The target is a bacterial Nudix hydrolase domain-containing protein: MSTPSSPDSGPRVERTPAGDDRPRLTCPDCGYIAYENPRIVVGSVPRLGERFLLCRRAIPPRIGYWTLPAGYLELHESTEDGARREAMEEANAALALDGLLAIYNLVHINQVQMIYRARLLDPAVAAGPESQAVGLFVWSEIPWQALAFPSVRWALEHERAAARTPVWLPAGNPEPSGGHGGPHDVG

The starting design is a 64-residue minibinder: NDEILEYLKSKMYKYMSELFEYYEEKGDKKKLKELEKLYKKFKKIKTIEELVELDELLDEVNPY

Predicted structure:
């Protein structure tokens, strides 16, 4: 009986496969190559008139902070279906999607966030198991100091701008000077 | 209560696994040592209050 090194099985050795341009985690026993890709987050900014749906997180990270309904895209679903599913799971929220609001590239954590514009079809929302609470907030009521992640603020501000724009093209990450202390950035 | 705690621990474990992956890829040995200390605390969690406290500490290593 052999005791392979840790881990005991599966892809555990970095090799550059033939015809490839970078190392991949490879199983030394069978040659399987564990190709890795960025994780895709799908979500939405659901609106009911002038109100925005937010979910108060019940799970790590940032328990108790407010976020948009969003989560990892699953296999065998479109990004639109994933955005609808996450809203239903987190807030019992049925959505009509009105196009892509933004794509945020969080390269440093190998994550792409695809955020949709959305209308809430039924005001009867309810917290799912990953939410402590859900709420419908007019702009002035949004708990800006208690948002879980910077991208929540980005998406809310982008949706505000999209609502005032006859033709909206999807937004991206805010410019580095837009969120930093450069001479052109007023905060 | 025990079912809720185990559910939350499973979510925290998944998040901590992502943090380890992130800092291993960056080669950030200081953050990895900090994460190891936080993971030792994670293994000892017995209450939701302790989990919430650890969640706050994880903000120090949040790459967002």
């Amino acid at each position: 009986m052999s005791t392979p090194s840790s881990p005991d099985s599966g892809p555990r050795v970095e090799r550059t496969p033939a015809g490839d341009d970078r190392p991949r985690l490879t199983c030394p026993d069978c040659g399987y190559i564990a190709y890795e890709n960025p994780r895709i987050v799908v979500g939405s900014v659901p609106r009911l008139g002038e109100r925005f749906l937010l979910c108060r997180r019940a799970i790590p990270p940032r328990i108790g902070y407010w976020t948009l309904p969003a989560g990892y895209l699953e296999l065998h679903e479109s990004t639109e279906d994933g955005a609808r599913r996450e809203a239903m799971e987190e807030a019992n929220a049925a959505l009509a999607l009105d196009g892509l609001l933004a794509i945020y590239n969080l390269v440093h954590i190998n994550q792409v966030q695809m955020i949709y514009r959305a209308r809430l079809l039924d005001p009867a929302v309810a917290a799912g198991p990953e939410s402590q609470a859900v709420g419908l907030f007019v702009w002035s009521e949004i708990p800006w100091q208690a948002l879980a992640f910077p991208s929540v603020r980005w998406a809310l501000e982008h949706e505000r701008a999209a609502a005032r724009t006859p033709v909206w093209l999807p937004a991206g990450n805010p410019e580095p000077s837009g969120g930093h202390g450069g001479p052109h950035d007023v905060g | 209560n025990d079912e809720i705690l185990e559910y939350l621990k499973s979510k925290m474990y998944k998040y901590m696994s992502e943090l380890f992956e992130y800092y291993e890829e960056k080669g950030d040995k200081k953050k990895l040592k900090e994460l190891e200390k936080l993971y030792k605390k994670f293994k000892k969690i017995k209450t939701i209050e302790e989990l919430v406290e650890l969640d706050e500490l994880l903000d120090e290593v949040n790459p967002y």

The site consists mostly of target loops: the stretch from Ile59 to Ile63, Pro129 and Glu130, His108 and Ile109, and Phe149. Strands add Arg39, Tyr72 and Gln111. The binder meets this surface with helices 1 and 3 and its C-terminal loop. All structures and effects on binding here are computed, not measured.

Step 1. What follows from Asp2Glu in the binder's helix 1 and Leu51Val in helix 3?

Result: Predicted binding is essentially unchanged, so neither is kept. Neither acid at position 2 makes a lasting contact, and valine, like leucine, only grazes target Pro60 and Ile63.

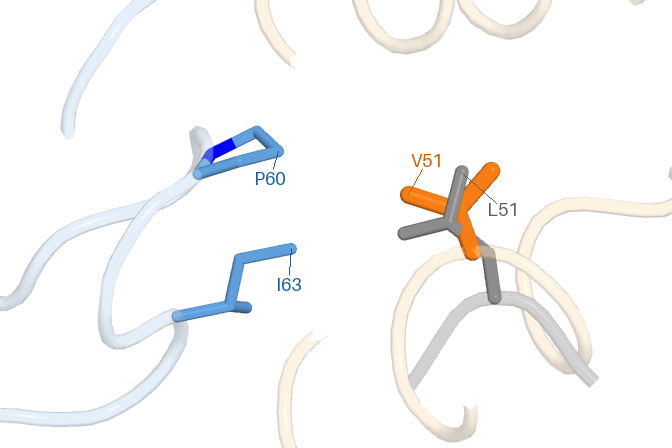
Leu51Val, with the old side chain in gray, the new one in orange, and target Pro60 and Ile63 in blue. Dashes in these pictures mark polar contacts in a single prediction; a bond that most other predictions lack is treated as absent in the text.

Step 2. What if Leu51Val is paired with Ile4Arg in helix 1?

Result: Predicted binding is improved, and this becomes the parent sequence, the base for further mutations. Ile4 has no stable contact, whereas the longer arginine donates a hydrogen bond to the backbone of target Pro129. Val51 remains peripheral. The new bond may explain the gain, although arginine is not tested alone.

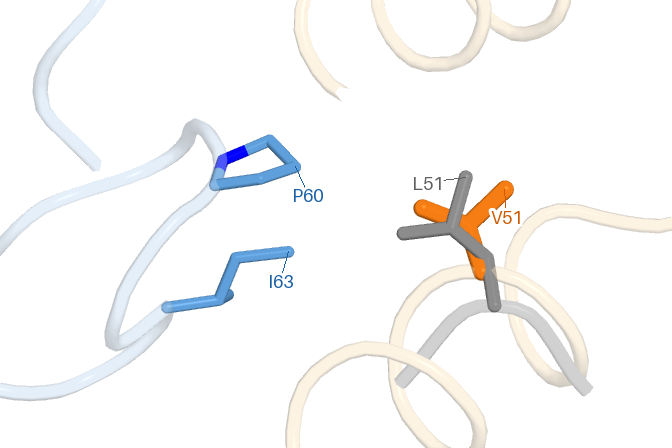
Leu51Val beside target Pro60 and Ile63.

Step 3. How do Glu25Lys in helix 1 and Asp55Pro in helix 3 fare?

Result: The variant ranks far lower and is discarded. In the parent sequence, Glu25 only brushes target Asn110, but Asp55 rests against target Pro60, Pro61 and Ile63 and hydrogen-bonds to the backbone of Arg62 and Ile63. The variant cannot be placed reliably. Proline's side chain cannot accept those bonds and may distort the helix, a plausible cause.

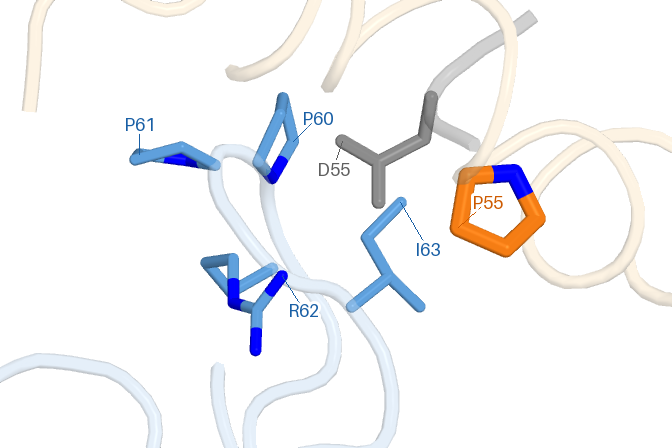
Asp55Pro with target Pro60, Pro61, Arg62 and Ile63.

Step 4. What about Asp55Met, together with Tyr15Leu in helix 1?

Result: Predicted binding is greatly reduced, and the parent sequence stays. Again, no trustworthy pose emerges. The pair removes both Asp55's hydrogen-bonding carboxylate and the aromatic ring lying against target Pro61, and either loss could matter.

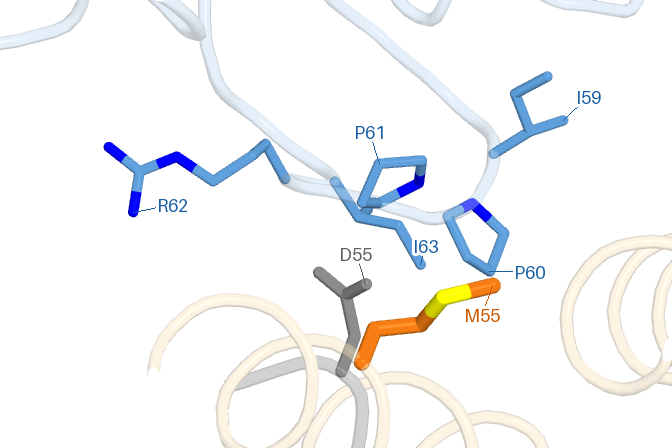
Asp55Met, laid onto the earlier design's pose, with target Ile59 through Ile63.

Step 5. What happens with Arg4Val and Glu18Arg, both in helix 1?

Result: The variant ranks about level and is not adopted. Valine gives up the bond to target Pro129. Glu18 touches target Arg39 and hydrogen-bonds to Tyr72; arginine lies against both, bringing two positive charges together. These contacts do not explain why the ranking holds, and they caution against treating Arg4 as essential.

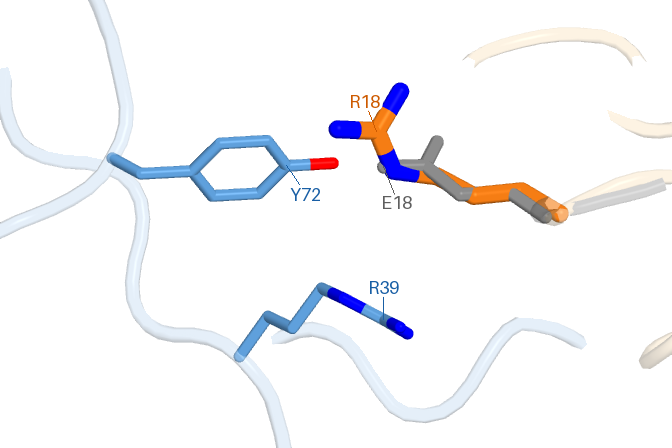
Glu18Arg with target Arg39 and Tyr72.

Step 6. And Glu18His, combined with Glu36Leu in helix 2?

Result: The pair is expected to reduce affinity and is dropped. Histidine hydrogen-bonds to target Arg39 instead of Tyr72, and leucine loses a glancing contact with target Met1. Elsewhere, binder Tyr64 gains target Pro150, but binder Tyr22 and Pro63 leave target Ile109, and Pro63 loses its backbone bond to target His108. That loosening may account for the decline.

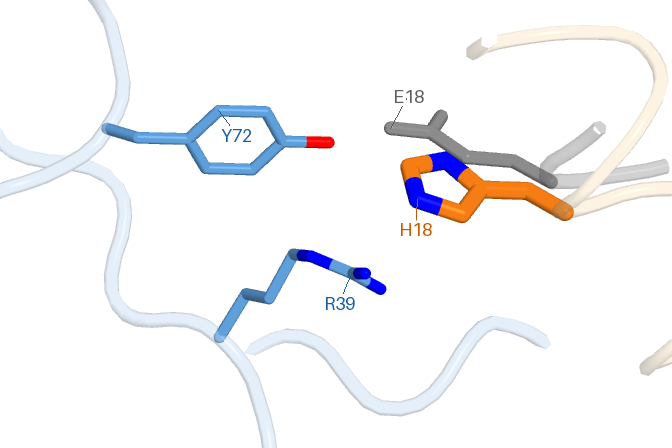
Glu18His with target Arg39 and Tyr72.

Step 7. What does Tyr7Met in helix 1 do on its own?

Result: Predicted binding is about the same, so tyrosine stays. In this model of the parent sequence, Tyr7 only skims target Ile59, Pro129 and Glu130. Methionine settles against Ile59, a reasonable hydrophobic match that apparently adds little.

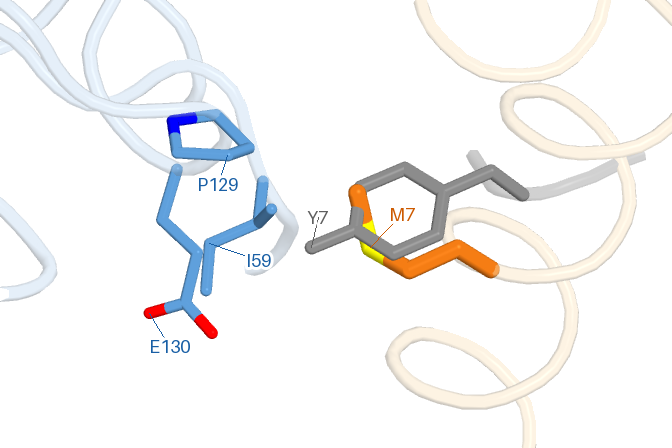
Tyr7Met near target Ile59, Pro129 and Glu130.

Step 8. How does the binder respond to Pro63Ile in its C-terminal loop?

Result: The mutation is expected to enhance affinity and joins the parent sequence. Both residues make a backbone hydrogen bond to target His108 and sit against Ile109, so the contacts alone give no explanation. Isoleucine may fit that hydrophobic neighbor better or free the backbone from proline's constraint.

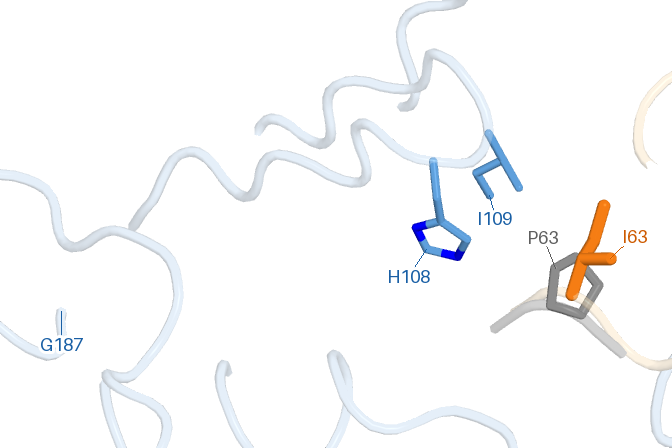
Pro63Ile with target His108 and Ile109.

Step 9. What comes of Tyr64Met at the binder's C-terminus?

Result: The ranking hardly moves, and tyrosine is retained. Tyr64 contacts target Ile109 and Phe149 and hydrogen-bonds to Gln111. Methionine keeps only Phe149, suggesting that hydrophobic contact there can suffice.

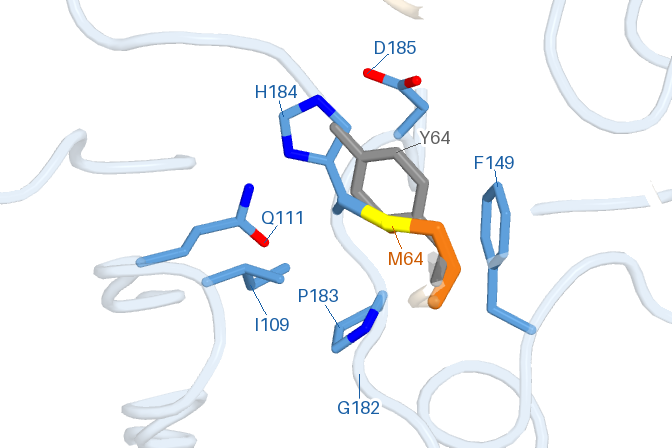
Tyr64Met among target residues including Ile109, Gln111 and Phe149.

Step 10. What if two side chains shorten, through Glu18Asp and, in helix 3, Val52Ala?

Result: Predicted binding is effectively unchanged, and neither is carried forward. Position 18 trades its hydrogen bond to target Tyr72 for a salt bridge with Arg39, while alanine retains little of valine's contact with target Ile63. Binder Glu21 loses its own bridge to Arg39, and binder Tyr22 leaves target Ile109. Gains and losses may cancel.

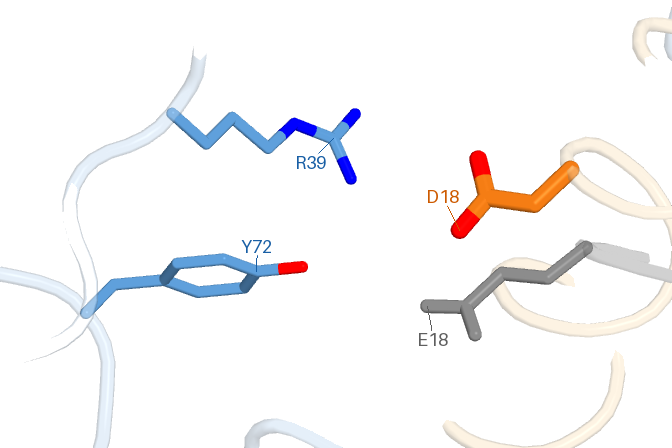
Glu18Asp with target Arg39 and Tyr72.

Step 11. Where do Lys26Arg in helix 1 and Asn62Met in the C-terminal loop leave the design?

Result: It ranks higher, and both enter the parent sequence. Neither old residue engages the target consistently. Arg26 now hydrogen-bonds to the backbone of target His108, while the nonpolar Met62 lies against target Arg62 and Phe149. Either addition, or both, could be responsible.

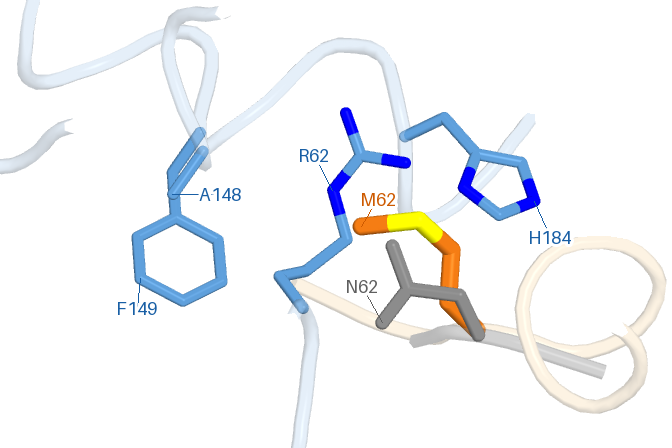
Asn62Met with target Arg62, Ala148, Phe149 and His184.

Step 12. What is the effect of Leu8Met in helix 1 with Tyr64His?

Result: Predicted binding falls sharply, and both are rejected. Leu8's packing against target Ile59 dwindles to faint contacts, and the more polar histidine loses tyrosine's hold on target Ile109 and Phe149. The pose shifts: binder Met62 leaves target Arg62, and binder Ile63 leaves target His108 and Ile109. New contacts from binder Tyr7, Leu19 and Tyr22 apparently cannot compensate. Either mutation could drive the shift.

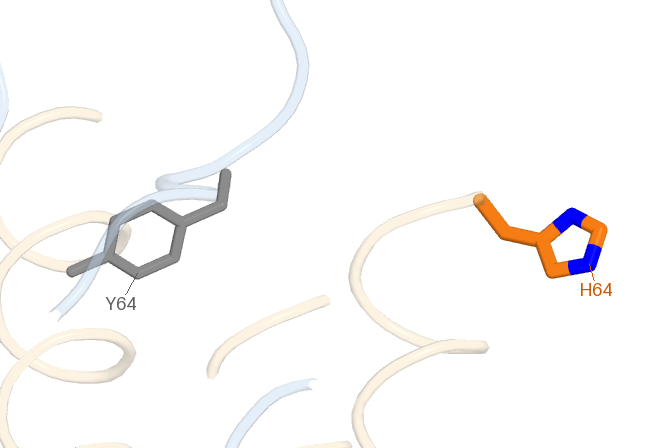
Tyr64His, with the old binder laid onto the new pose and no target residue close enough to draw.

Step 13. How does Asp55Ser fare alone?

Result: It is expected to reduce affinity, so aspartate stays. Serine still touches target Ile63 but loses Pro60, Pro61 and both backbone hydrogen bonds. Other contacts rearrange: binder Asp59 picks up the backbone of target Arg62, for example, while binder Leu8 leaves target Ile59. A carboxylate suits exposed backbone NH groups, an explanation that also fits the proline and methionine variants.

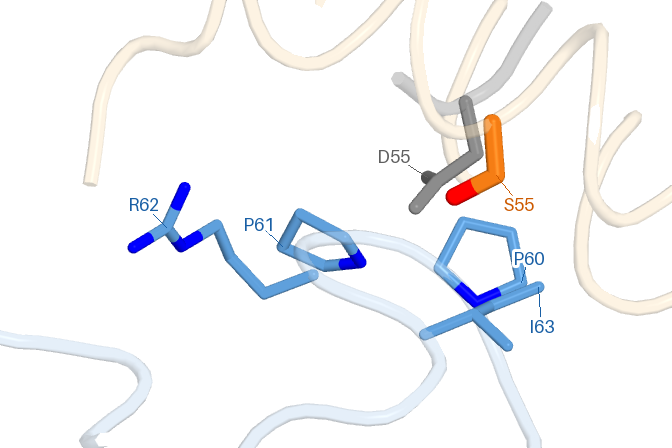
Asp55Ser with target Pro60, Pro61, Arg62 and Ile63.

Step 14. What does Tyr7Trp do in helix 1?

Result: Predicted binding is improved, and tryptophan enters the parent sequence. Tyrosine's hydrogen bond to target Glu130 gives way to packing across Ile59, Pro129 and Glu130, and binder Tyr64 gains target Pro61. The broad indole ring spans two target loops, which may be why it helps where methionine, reaching only Ile59, does not.

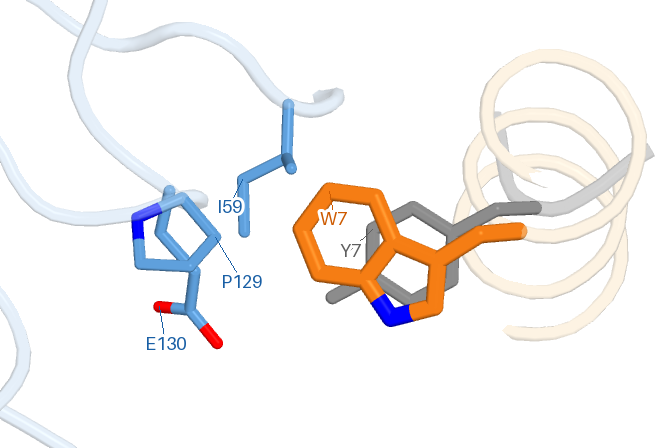
Tyr7Trp with target Ile59, Pro129 and Glu130.

Step 15. What follows from Leu8Ala and Lys14Met, both in helix 1?

Result: A large drop in affinity is predicted, and the pair is discarded. Alanine loses target Ile59 and scarcely reaches Pro60. Binder Lys11 now lies against Ile59 but loses its salt bridge to target Glu130. Position 14 makes no lasting contact either way, so losing leucine is the likelier cause, though it is not isolated.

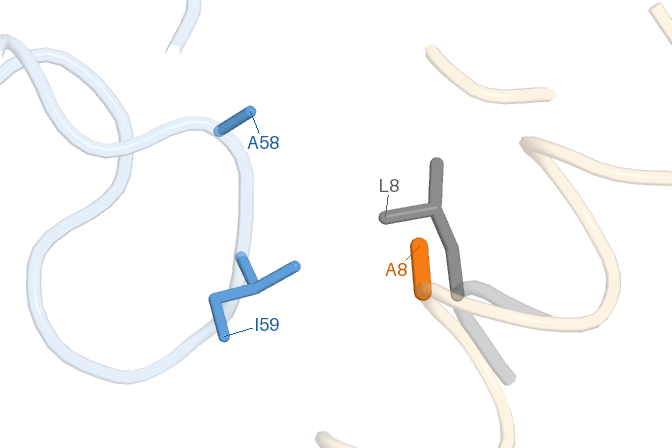
Leu8Ala near target Ala58 and Ile59.

Step 16. How about Met16Ile in helix 1?

Result: The variant ranks alongside the parent sequence, which stands. Methionine has no regular partner on the target and isoleucine merely brushes target Pro4, probably too little to matter.

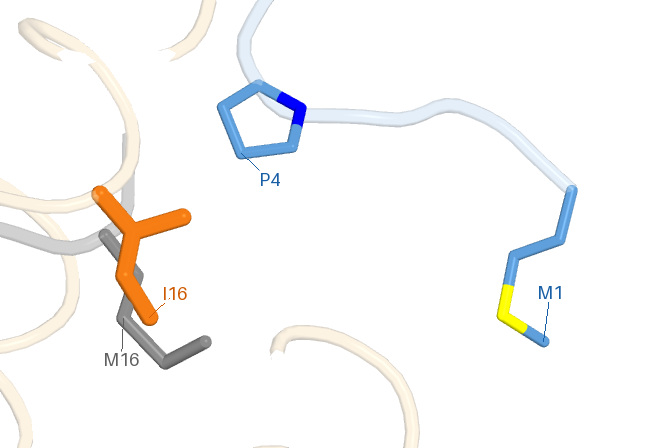
Met16Ile near target Met1 and Pro4.

Step 17. What happens when helix 2 receives Leu38Tyr and Tyr39Phe?

Result: Predicted binding is roughly unchanged, and neither is kept. Position 38 stays unengaged, while Phe39 gains a contact with target Thr3. Binder Tyr13 and Lys43 also reach target Ser2 and Met1, respectively. This end of the target may be too flexible to reward contact.

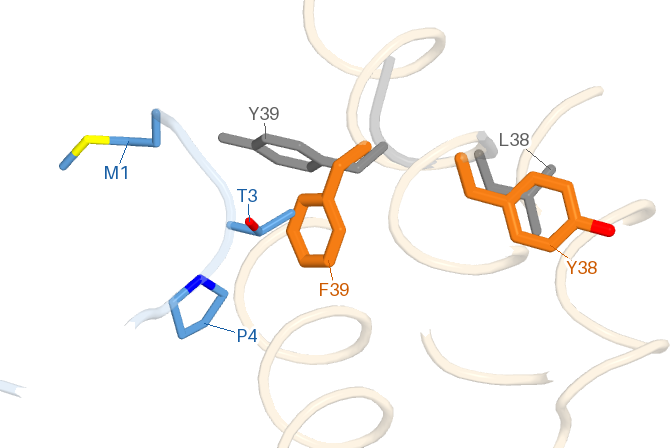
Tyr39Phe and Leu38Tyr with target Met1, Thr3 and Pro4.

Step 18. What does Ser10Lys in helix 1 do?

Result: Expected affinity stays about the same, and serine remains. Neither side chain holds on to the target, so the added charge seems to find no partner.

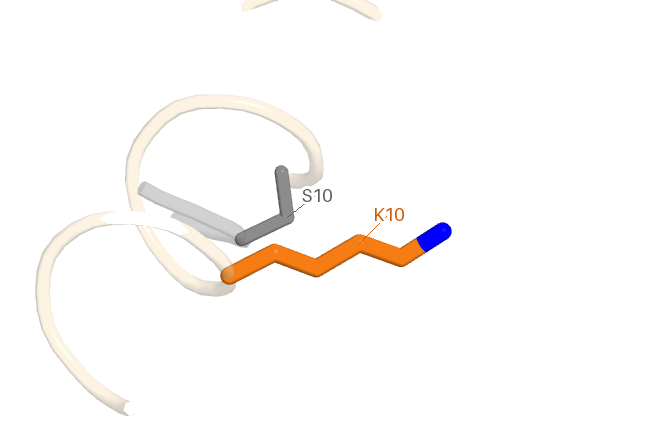
Ser10Lys, with no target residue close enough to draw.

The best design is the parent sequence from step 14, carrying Ile4Arg, Tyr7Trp, Lys26Arg, Leu51Val, Asn62Met and Pro63Ile. It ranks far higher than the start, and its interface is confidently predicted.

Its sequence is: NDERLEWLKSKMYKYMSELFEYYEERGDKKKLKELEKLYKKFKKIKTIEEVVELDELLDEVMIY

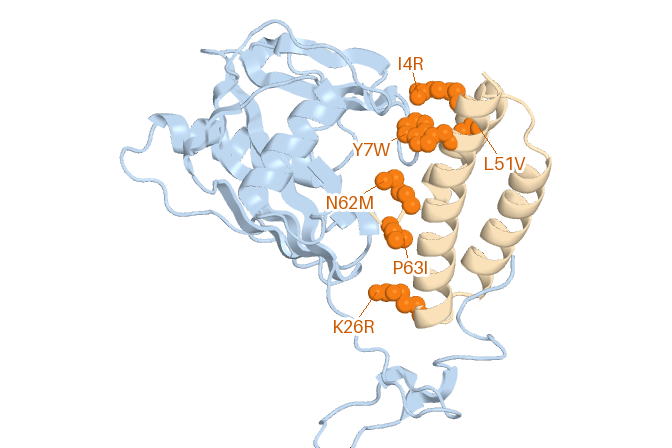
The final complex, with the target in pale blue, the binder in pale orange, and side chains that differ from the start as orange spheres.

The predictions favor a binder that surrounds the target's Ile59 to Ile63 loop. The clearest preference is for aspartate at binder position 55, accepting hydrogen bonds from that loop's backbone. Around it, binder Leu8, Met12, Tyr15 and Val52 supply hydrophobic or aromatic packing, and Asp59 pairs with target Arg62. A large aromatic at position 7 links target Ile59 to Pro129 and Glu130, where binder Arg4 and Lys11 add polar contacts.

At target His108, Ile109 and Phe149, the favored design places nonpolar or aromatic residues in its tail at positions 62 to 64, supported by binder Tyr22 and a hydrogen bond from Arg26. Position 64 accepts tyrosine or methionine, and position 18 shows no clear charge preference.

The predictions argue against replacing Asp55 and, less certainly because the mutations come in pairs, against changing Leu8 or Tyr15 or placing histidine at 18 or 64. Extra contacts with the target's N-terminus bring no predicted gain.